# An antibody Fv on the helices, loops and tail of a RidA protein

The surface this antibody covers runs across helices, neighboring loops and the C-terminal tail of a RidA family protein from Enterococcus. It is rich in glutamates, with a few basic and nonpolar side chains among them. All structures and effects on binding here are computed, and none has been tested by experiment.

The target sequence: MKPFSSYRILGDSVHVSGQLPMNSKGEVDNTLSVYEQVIAELRQIEAVATELSVGKNQIIKTNVFITDLEKLSEVNKAYLDFFPEIRPARSAFGVTSLVGNVAVEIDAIIDLKKVKEES

The starting Fv: VH: EVQLQESGPGLVQPSQSLSITCTVSGFSLTRYGIHWVRQSPGKGLEWLGVIYADGRKKYNAAFISRLSISKDNSKSQVFFKMNSLQTNDTAIYFCVRINLSTDAMAYWGQGTLVTVSA VL: DVLMTQTPLSLPVSLGDQASISCRSSQTLQEFYYPFYVEWYLQKPGQSPKLLIYKNKFRESGVPDRFSGSGSGTDFTLKISRVEAADLGVYYCFQSWQYPYTFGGGTKLEIK

Backbone model:
């Protein structure tokens, strides 16, 4: 039993708990590179969006918690690869340590309103 | 309305280069990437590559040595170039845009037939 | 590259029949918590492919509810619960899980 929700909904805003990088077995994997940890966590957030019938372009805000700010370039590369069209607003913070001795943790806000197509 | 239209040479000789222009309307290339897909009798539908809104590109590895995609945002045009054509490059070539809500290829041009023949 | 294998290559039906089209990937298109990036397209003669299903099971806007997608792991299925004349053509599955994106070889839905 987790002491917190995976996400909570307020109106059209979904507040997603911080993600840790998971491998294909659902285990936290602190051996992944910073790039790989970010990709895994963004995919996990996208899975929440998909469950709620929206897509990754509705991830409107993320906070990035990283133990080594000198590796922010790997985070940036992962964001550019994962979000080639629309990218979320983002804050990035250096922290002393993270659960599971991972390098990166990411939380998010998802907007349940569909993306308005440009005419 | 969203529209994409391919314009190509029709007939190309082996070993020559193919150039196709995709002209778009109803949306901005500063907001949307354009994918390229071809359809041939031998290989069916093949994804060739993409140029994203920010100008970054991804190419199918099978074509990367001879494929170049570029664009002019102000002219609403995407340029597809492929070198060293052979007869098995005969295909209908499509430019394609995604739907941002689904991330899927929802908007296709009509396609342009390119025949590679001596 | 991920190979997408469709069966059957040709599917003769009578109007009103249920049709089922299979697509198998050479690699798992799912990891823990991650959605399947499988799409289904219909191409009618002389037309461009038209998106029917995205992310394995979601219908594109305007697609009738007689079309449904399902599957997991490496095995994916498109079902048409009651075939109409407008449904005839060639169906393609497609994966956008990893580059290069790849299509299946197609399944021709045609009248017996």
């Amino acid at each position: 039993m987790k002491p917190f929700s995976s996400y909570r909904i307020l109106g059209d805003s979904v507040h997603v708990s911080g993600q840790l990088p998971m491998n294909s077995k659902g285990e936290v994997d602190n051996t992944l590179s910073v790039y790989e940890q970010v990709i895994a966590e963004l995919r996990q957030i996208e899975a929440v969006a998909t469950e709620l019938s929206v897509g990754k372009n509705q991830i409107i805000k993320t906070n990035v918690f990283i133990t080594d700010l000198e590796k922010l370039s790997e985070v940036n590369k992962a964001y550019l690869d994962f979000f080639p069209e629309i990218r979320p607003a983002r804050s990035a913070f250096g922290v002393t340590s993270l659960v599971g001795n991972v390098a990166v943790e990411i939380d998010a806000i998802i907007d349940l309103k569909k993306v308005k197509e440009e005419s | 309305e969203v529209q994409l239209q391919e314009s190509g040479p029709g007939l190309v000789q082996p070993s020559q280069s193919l150039s196709i222009t995709c002209t778009v309307s109803g949306f901005s290339l500063t907001r949307y990437g354009i994918h390229w897909v071809r359809q041939s009798p031998g290989k069916g539908l093949e994804w060739l590559g993409v140029i994203y809104a920010d100008g970054r590109k991804k190419y199918n590895a099978a074509f990367i040595s001879r494929l170049s995609i570029s664009k002019d945002n102000s002219k609403s045009q995407v340029f597809f170039k492929m070198n060293s054509l052979q007869t098995n490059d005969t295909a209908i070539y499509f430019c394609v845009r995604i739907n941002l809500s689904t991330d899927a290829m929802a908007y296709w041009g009509q396609g342009t037939l390119v025949t590679v023949s001596a | 590259d991920v190979l997408m294998t469709q069966t059957p290559l040709s599917l003769p039906v009578s109007l009103g029949d249920q049709a089922s089209i299979s697509c198998r990937s050479s690699q798992t298109l799912q990891e823990f918590y991650y959605p399947f990036y499988v799409e289904w397209y219909l191409q009618k003669p002389g037309q461009s492919p038209k998106l029917l299903i995205y992310k394995n099971k979601f219908r594109e806007s305007g697609v009738p509810d007689r079309f449904s997608g399902s599957g997991s792991g490496t095995d994916f299925t498109l079902k048409i619960s009651r075939v109409e004349a407008a449904d005839l053509g060639v169906y393609y599955c497609f994966q956008s899980w990893q580059y290069p994106y790849t299509f299946g070889g197609g399944t021709k839905l045609e009248i017996k």

Antibody residues are marked HC (heavy chain) or LC (light chain) and numbered sequentially along each chain. Unmarked residues belong to the target. Each design is built on the baseline, the best so far, and compared with it.

## 1. What does LC F32I/Y33F/W97R do?

In CDR-L1, LC F32 rests on G26 and LC Y33 grazes A47. In CDR-L3, LC W97 just reaches R43.

The design ranks far higher, and all three mutations enter the baseline. The new arginine's backbone hydrogen-bonds to R43, despite their like charges, while the isoleucine and phenylalanine only brush G26 and A47. These modest contacts hardly explain such a gain, and no single mutation can take the credit.

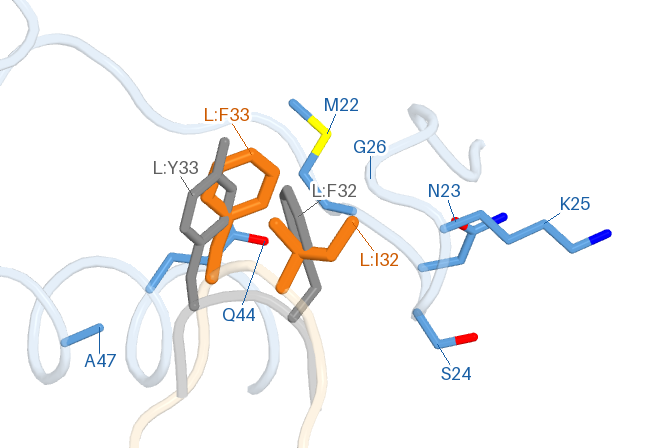
LC F32I/Y33F near target M22, G26, Q44 and A47, with old side chains in gray, new ones in orange and target residues in blue. In every panel, a dashed line is a polar contact in that particular model; the description keeps to bonds found in a majority of the models.

## 2. How does HC F27Y/Y52Q with LC Y34N fare?

HC F27 in CDR-H1 skims E118, HC Y52 in CDR-H2 lies against P84, and LC Y34 in CDR-L1 now only grazes A47.

This one ranks lower and is set aside. The glutamine still meets P84, the other replacements make only faint contacts, and HC R31 loses its hydrogen bond to the K116 backbone. An aromatic ring may suit proline better than an amide does, though that change is not isolated.

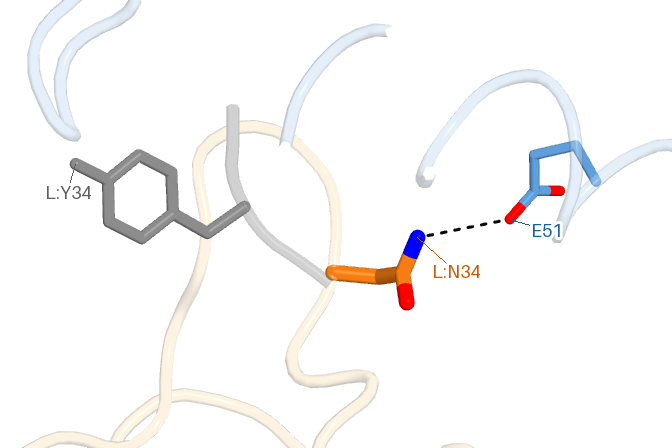
LC Y34N near target E51, with the old binder overlaid on the new pose.

## 3. What happens with HC S101T and LC F33M/Y37H?

HC S101 in CDR-H3 hydrogen-bonds to E117 through both backbone and side chain. LC F33 brushes A47, and LC Y37 in CDR-L1 packs against E46 and hydrogen-bonds to it.

The combination ranks lower. The histidine keeps the bond to E46 without the packing, the methionine touches the helix lightly, and the threonine loses the bonds to E117. Its extra methyl group may fit poorly beside the tail.

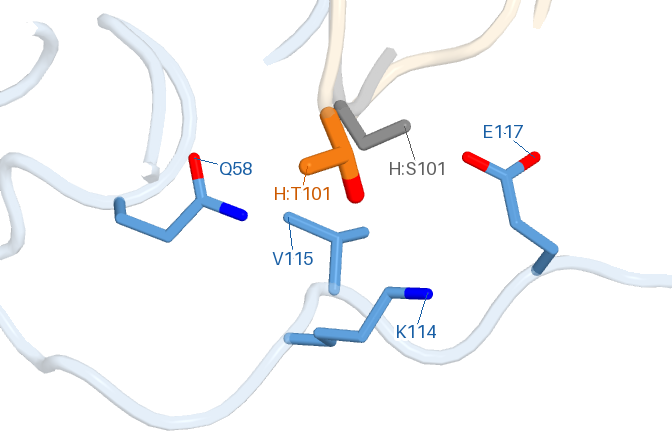
HC S101T among target Q58, K114, V115 and E117.

## 4. What about HC D103L/Y107W with LC F33H?

In CDR-H3, HC D103 lies against K56 and hydrogen-bonds to N57, but sits near the like charges of E46 and E85. HC Y107 has no consistent contact, and LC F33 grazes A47.

The result ranks far lower, and the antibody cannot be placed reliably enough to read its contacts. Leucine cannot reproduce the side-chain bond to N57, which may matter, but the other mutations could equally be responsible.

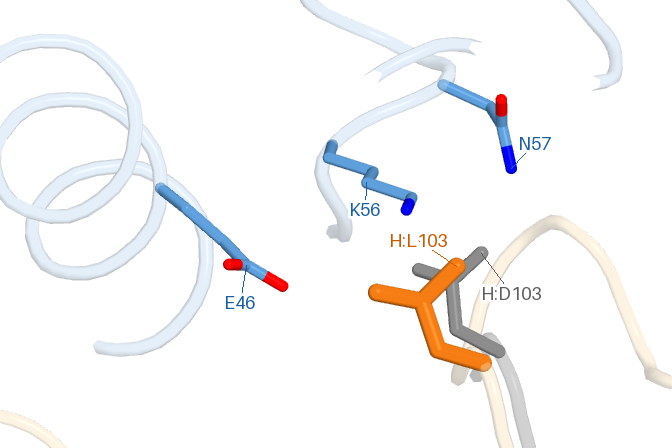
HC D103L overlaid on the baseline pose, beside target E46, K56 and N57.

## 5. What does a hydroxyl do in HC A53S?

HC A53, in CDR-H2, makes only glancing contact with P84.

With serine the design ranks higher and becomes the baseline. Both its side chain and its backbone hydrogen-bond to E85, and the HC G33 backbone regains a bond to E85 that the starting Fv had. A small hydroxyl donor is a natural partner for a carboxylate, and probably helps seat this loop.

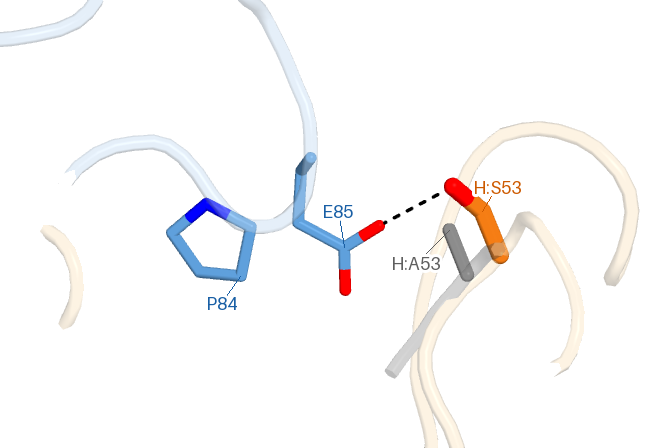
HC A53S beside target P84 and E85.

## 6. Where does HC Y52H/S53G with LC Y37S land?

HC Y52 covers P84 and E85, HC S53 bonds to E85, and LC Y37 holds E46.

It ranks far lower. The histidine stays on P84 and hydrogen-bonds to E85, but the glycine scarcely reaches E85 and the light-chain serine has no lasting contact. Giving up bonds to glutamates on both sides of the interface is a plausible cause.

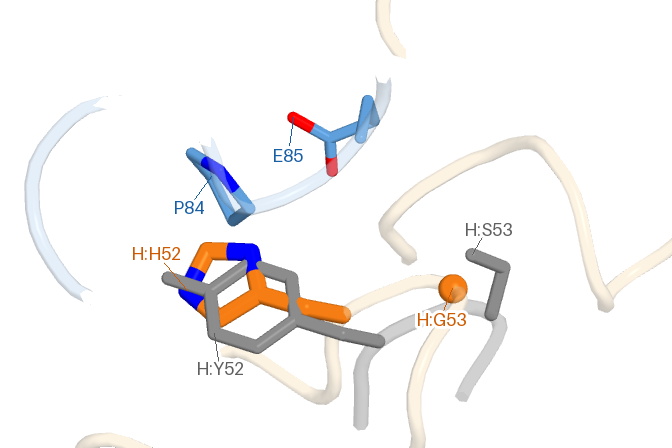
HC Y52H/S53G beside target P84 and E85.

## 7. Does LC Y34M make a difference?

LC Y34 sits at the edge of the target helix, brushing A47 and E51.

The ranking is about the same, so tyrosine stays. Methionine packs against R43, but the new contact brings no predicted benefit. The aromatic ring seems dispensable here.

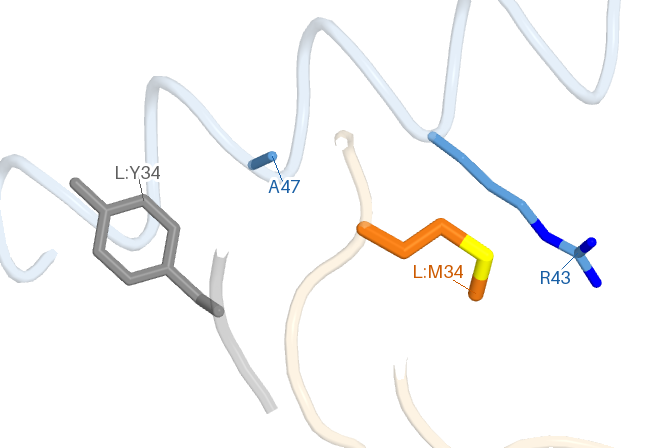
LC Y34M near target R43 and A47, with the old binder overlaid on the new pose.

## 8. What comes of HC D54H with LC F36Y/Y37W?

HC D54 in CDR-H2 forms a salt bridge with R87. In CDR-L1, LC F36 lies on E46 and A47, beside LC Y37 and its bond to E46.

Together these mutations rank far lower. The histidine hydrogen-bonds to R87 and the P84 backbone, but the charge pair is gone. The tyrosine lies on A47 and T50 and the tryptophan on R43, so both larger side chains leave E46. Either loss could contribute.

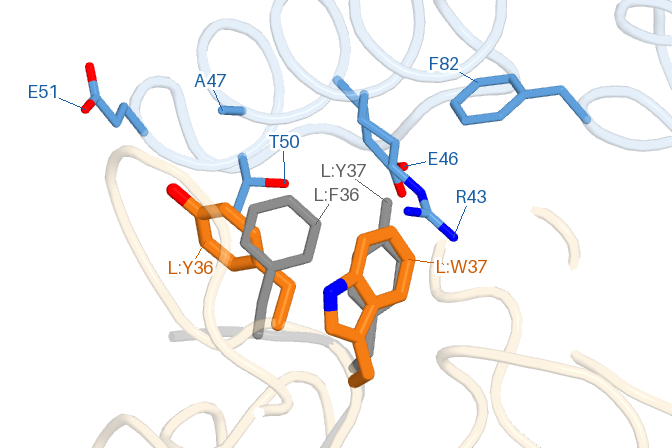
LC F36Y/Y37W near target R43, E46, A47 and T50.

## 9. How does HC K58Y compare?

HC K58, in CDR-H2, makes a salt bridge with D81.

Tyrosine ranks far lower. It still hydrogen-bonds to D81, but a neutral hydroxyl probably cannot stand in for the positive charge. The effects also spread: HC S101 loses its side-chain bond to E117, and LC E31 its salt bridge with R43.

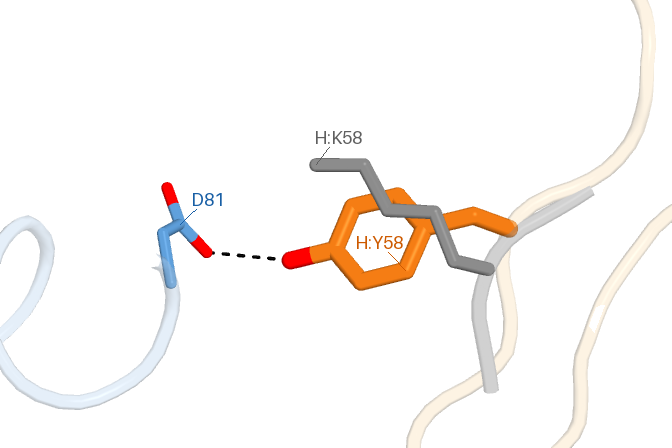
HC K58Y beside target D81.

## 10. What is the effect of HC G33R/D54E/N99R?

HC G33 in CDR-H1 bonds to E85 through its backbone, HC D54 pairs with R87, and HC N99 in CDR-H3 rests on E117.

This design ranks lower. HC R33 gains a salt bridge with E85, but HC S53 loses its bonds to that residue. The glutamate no longer pairs with R87 despite keeping the charge, and HC R99 only skims E117. Fit may matter as much as charge here.

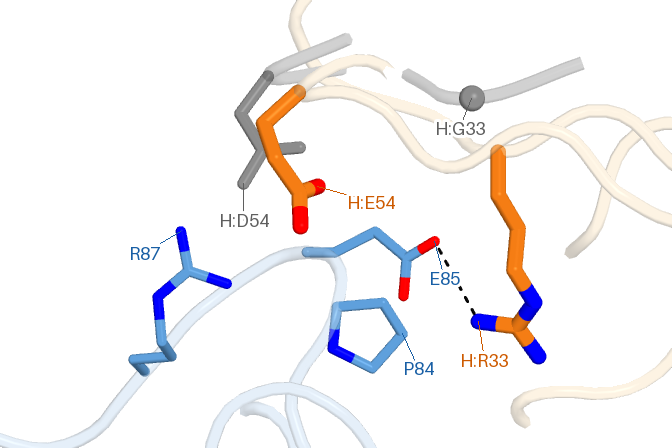
HC G33R/D54E near target P84, E85 and R87.

## 11. What changes with HC Y32F?

HC Y32 in CDR-H1 packs on E118 and hydrogen-bonds to E117 and the E118 backbone.

Removing the hydroxyl gives a design that ranks lower. The ring rests on E117 with no hydrogen bonds, and HC S28 and HC R97 lose their bonds to E118. The hydroxyl appears to help organize the tail.

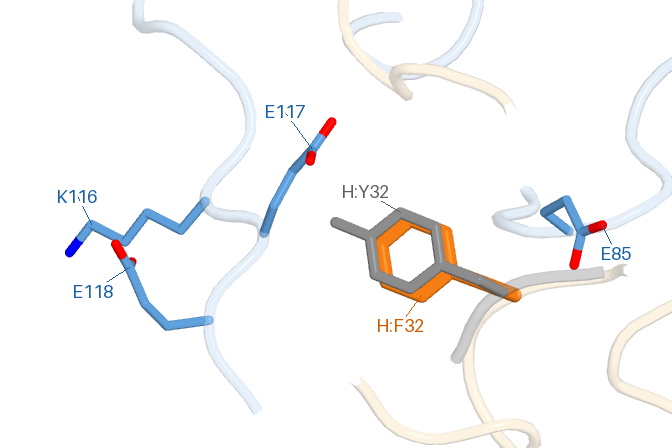
HC Y32F near target K116, E117 and E118.

## 12. How is HC F27N received?

HC F27 has only a faint contact with E118.

The design ranks far lower. Asparagine touches E118 just as lightly, so direct contact does not explain the drop. HC V2, HC R97 and HC N99 all lose contacts with the tail, suggesting that the phenylalanine supports the shape of CDR-H1 and its neighbors.

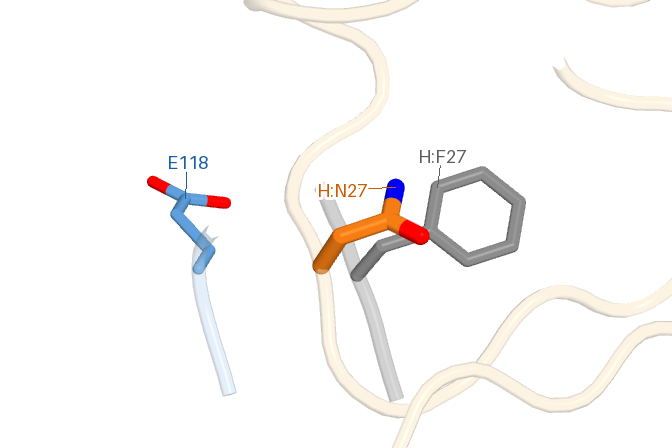
HC F27N near target E118.

## 13. What follows from HC S28V?

HC S28, in CDR-H1, hydrogen-bonds to E118 through its backbone.

Valine ranks lower. That bond disappears, as do those from HC S101 to E117. Valine has the same backbone groups as serine, so its branched side chain may be shifting the loop or the tail.

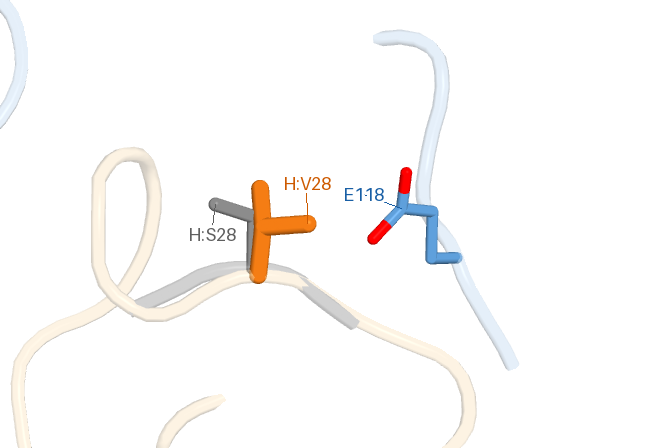
HC S28V near target E118.

## 14. How does HC R56L/D103N with LC Y37R do?

HC R56 in CDR-H2 packs on L80 and hydrogen-bonds to the backbones of L80 and P84, though it sits near the positive R87. HC D103 bonds to N57, and LC Y37 to E46.

The design ranks far lower, with no dependable placement on the target. Leucine lacks arginine's side-chain donors, but with mutations in three loops the cause remains open.

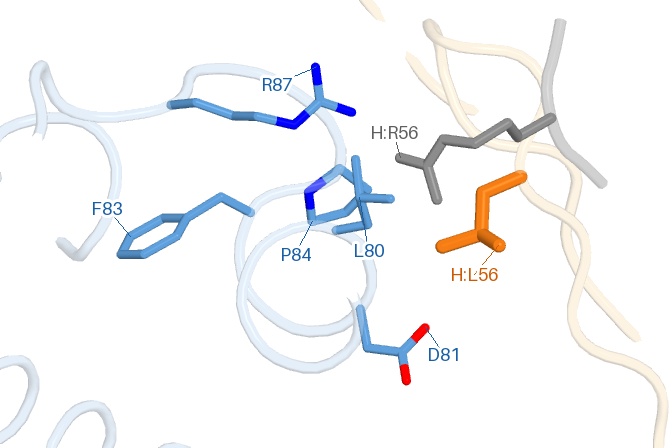
HC R56L near target L80, D81, P84 and R87.

## 15. What does HC D54S/L100P with LC F36V bring?

HC D54 pairs with R87, and LC F36 covers E46 and A47. HC L100 in CDR-H3 nestles against E85, I86 and V115, while its backbone bonds to N57 and E117.

These mutations rank far lower. The serine only brushes P84, the valine has no consistent contact, and the proline keeps just V115. Proline lacks a backbone NH and leucine's reach, which may account for part of the drop.

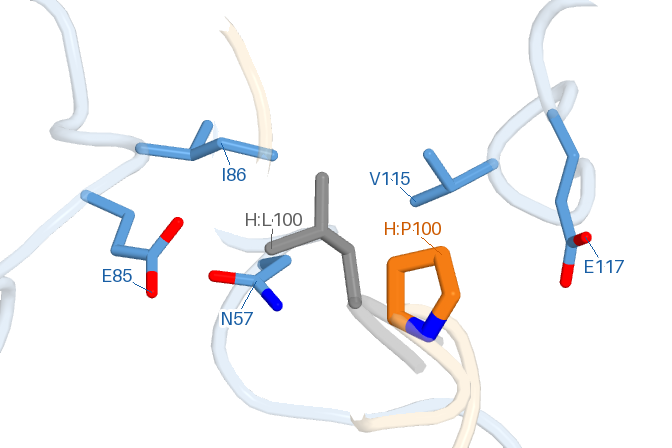
HC L100P among target N57, E85, I86, V115 and E117.

## What this target wants

The best design carries LC F32I/Y33F/W97R and HC A53S. It ranks far higher than the starting Fv, and its interface is predicted with moderate confidence.

Its sequence: VH: EVQLQESGPGLVQPSQSLSITCTVSGFSLTRYGIHWVRQSPGKGLEWLGVIYSDGRKKYNAAFISRLSISKDNSKSQVFFKMNSLQTNDTAIYFCVRINLSTDAMAYWGQGTLVTVSA VL: DVLMTQTPLSLPVSLGDQASISCRSSQTLQEIFYPFYVEWYLQKPGQSPKLLIYKNKFRESGVPDRFSGSGSGTDFTLKISRVEAADLGVYYCFQSRQYPYTFGGGTKLEIK

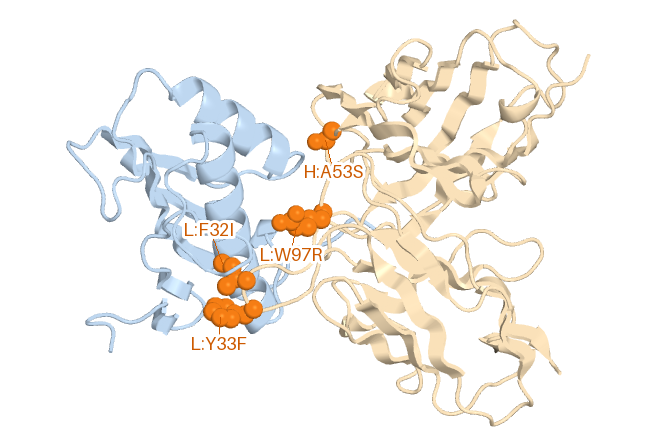
The final complex, with the target in pale blue, the binder in pale orange and side chains that differ from the start as orange spheres.

The predictions favor well-placed polar partners for the target's acidic residues: a small hydroxyl at HC 53 for E85, a positive lysine at HC 58 for D81, and tyrosine at HC 32 for E117 and E118. Near the tail they also prefer phenylalanine to asparagine at HC 27, and serine to valine at HC 28. Single mutations support each of these choices.

The evidence elsewhere comes from combinations and is less certain. It favors a short acid at HC 54 for R87, an aromatic at HC 52 over P84, and arginine at HC 56 for the nearby backbone. In CDR-H3 it favors leucine at HC 100 against I86 and V115, serine at HC 101 and aspartate at HC 103. On the light chain, it supports LC F36 and LC Y37 against E46, with LC I32, LC F33 and LC R97 kept as a set. LC 34 tolerates methionine.

In these models, the moves to avoid are trading salt bridges for neutral hydrogen bonds, stripping hydroxyls that face glutamates, and assuming that a residue is free to change because it makes little contact with the target.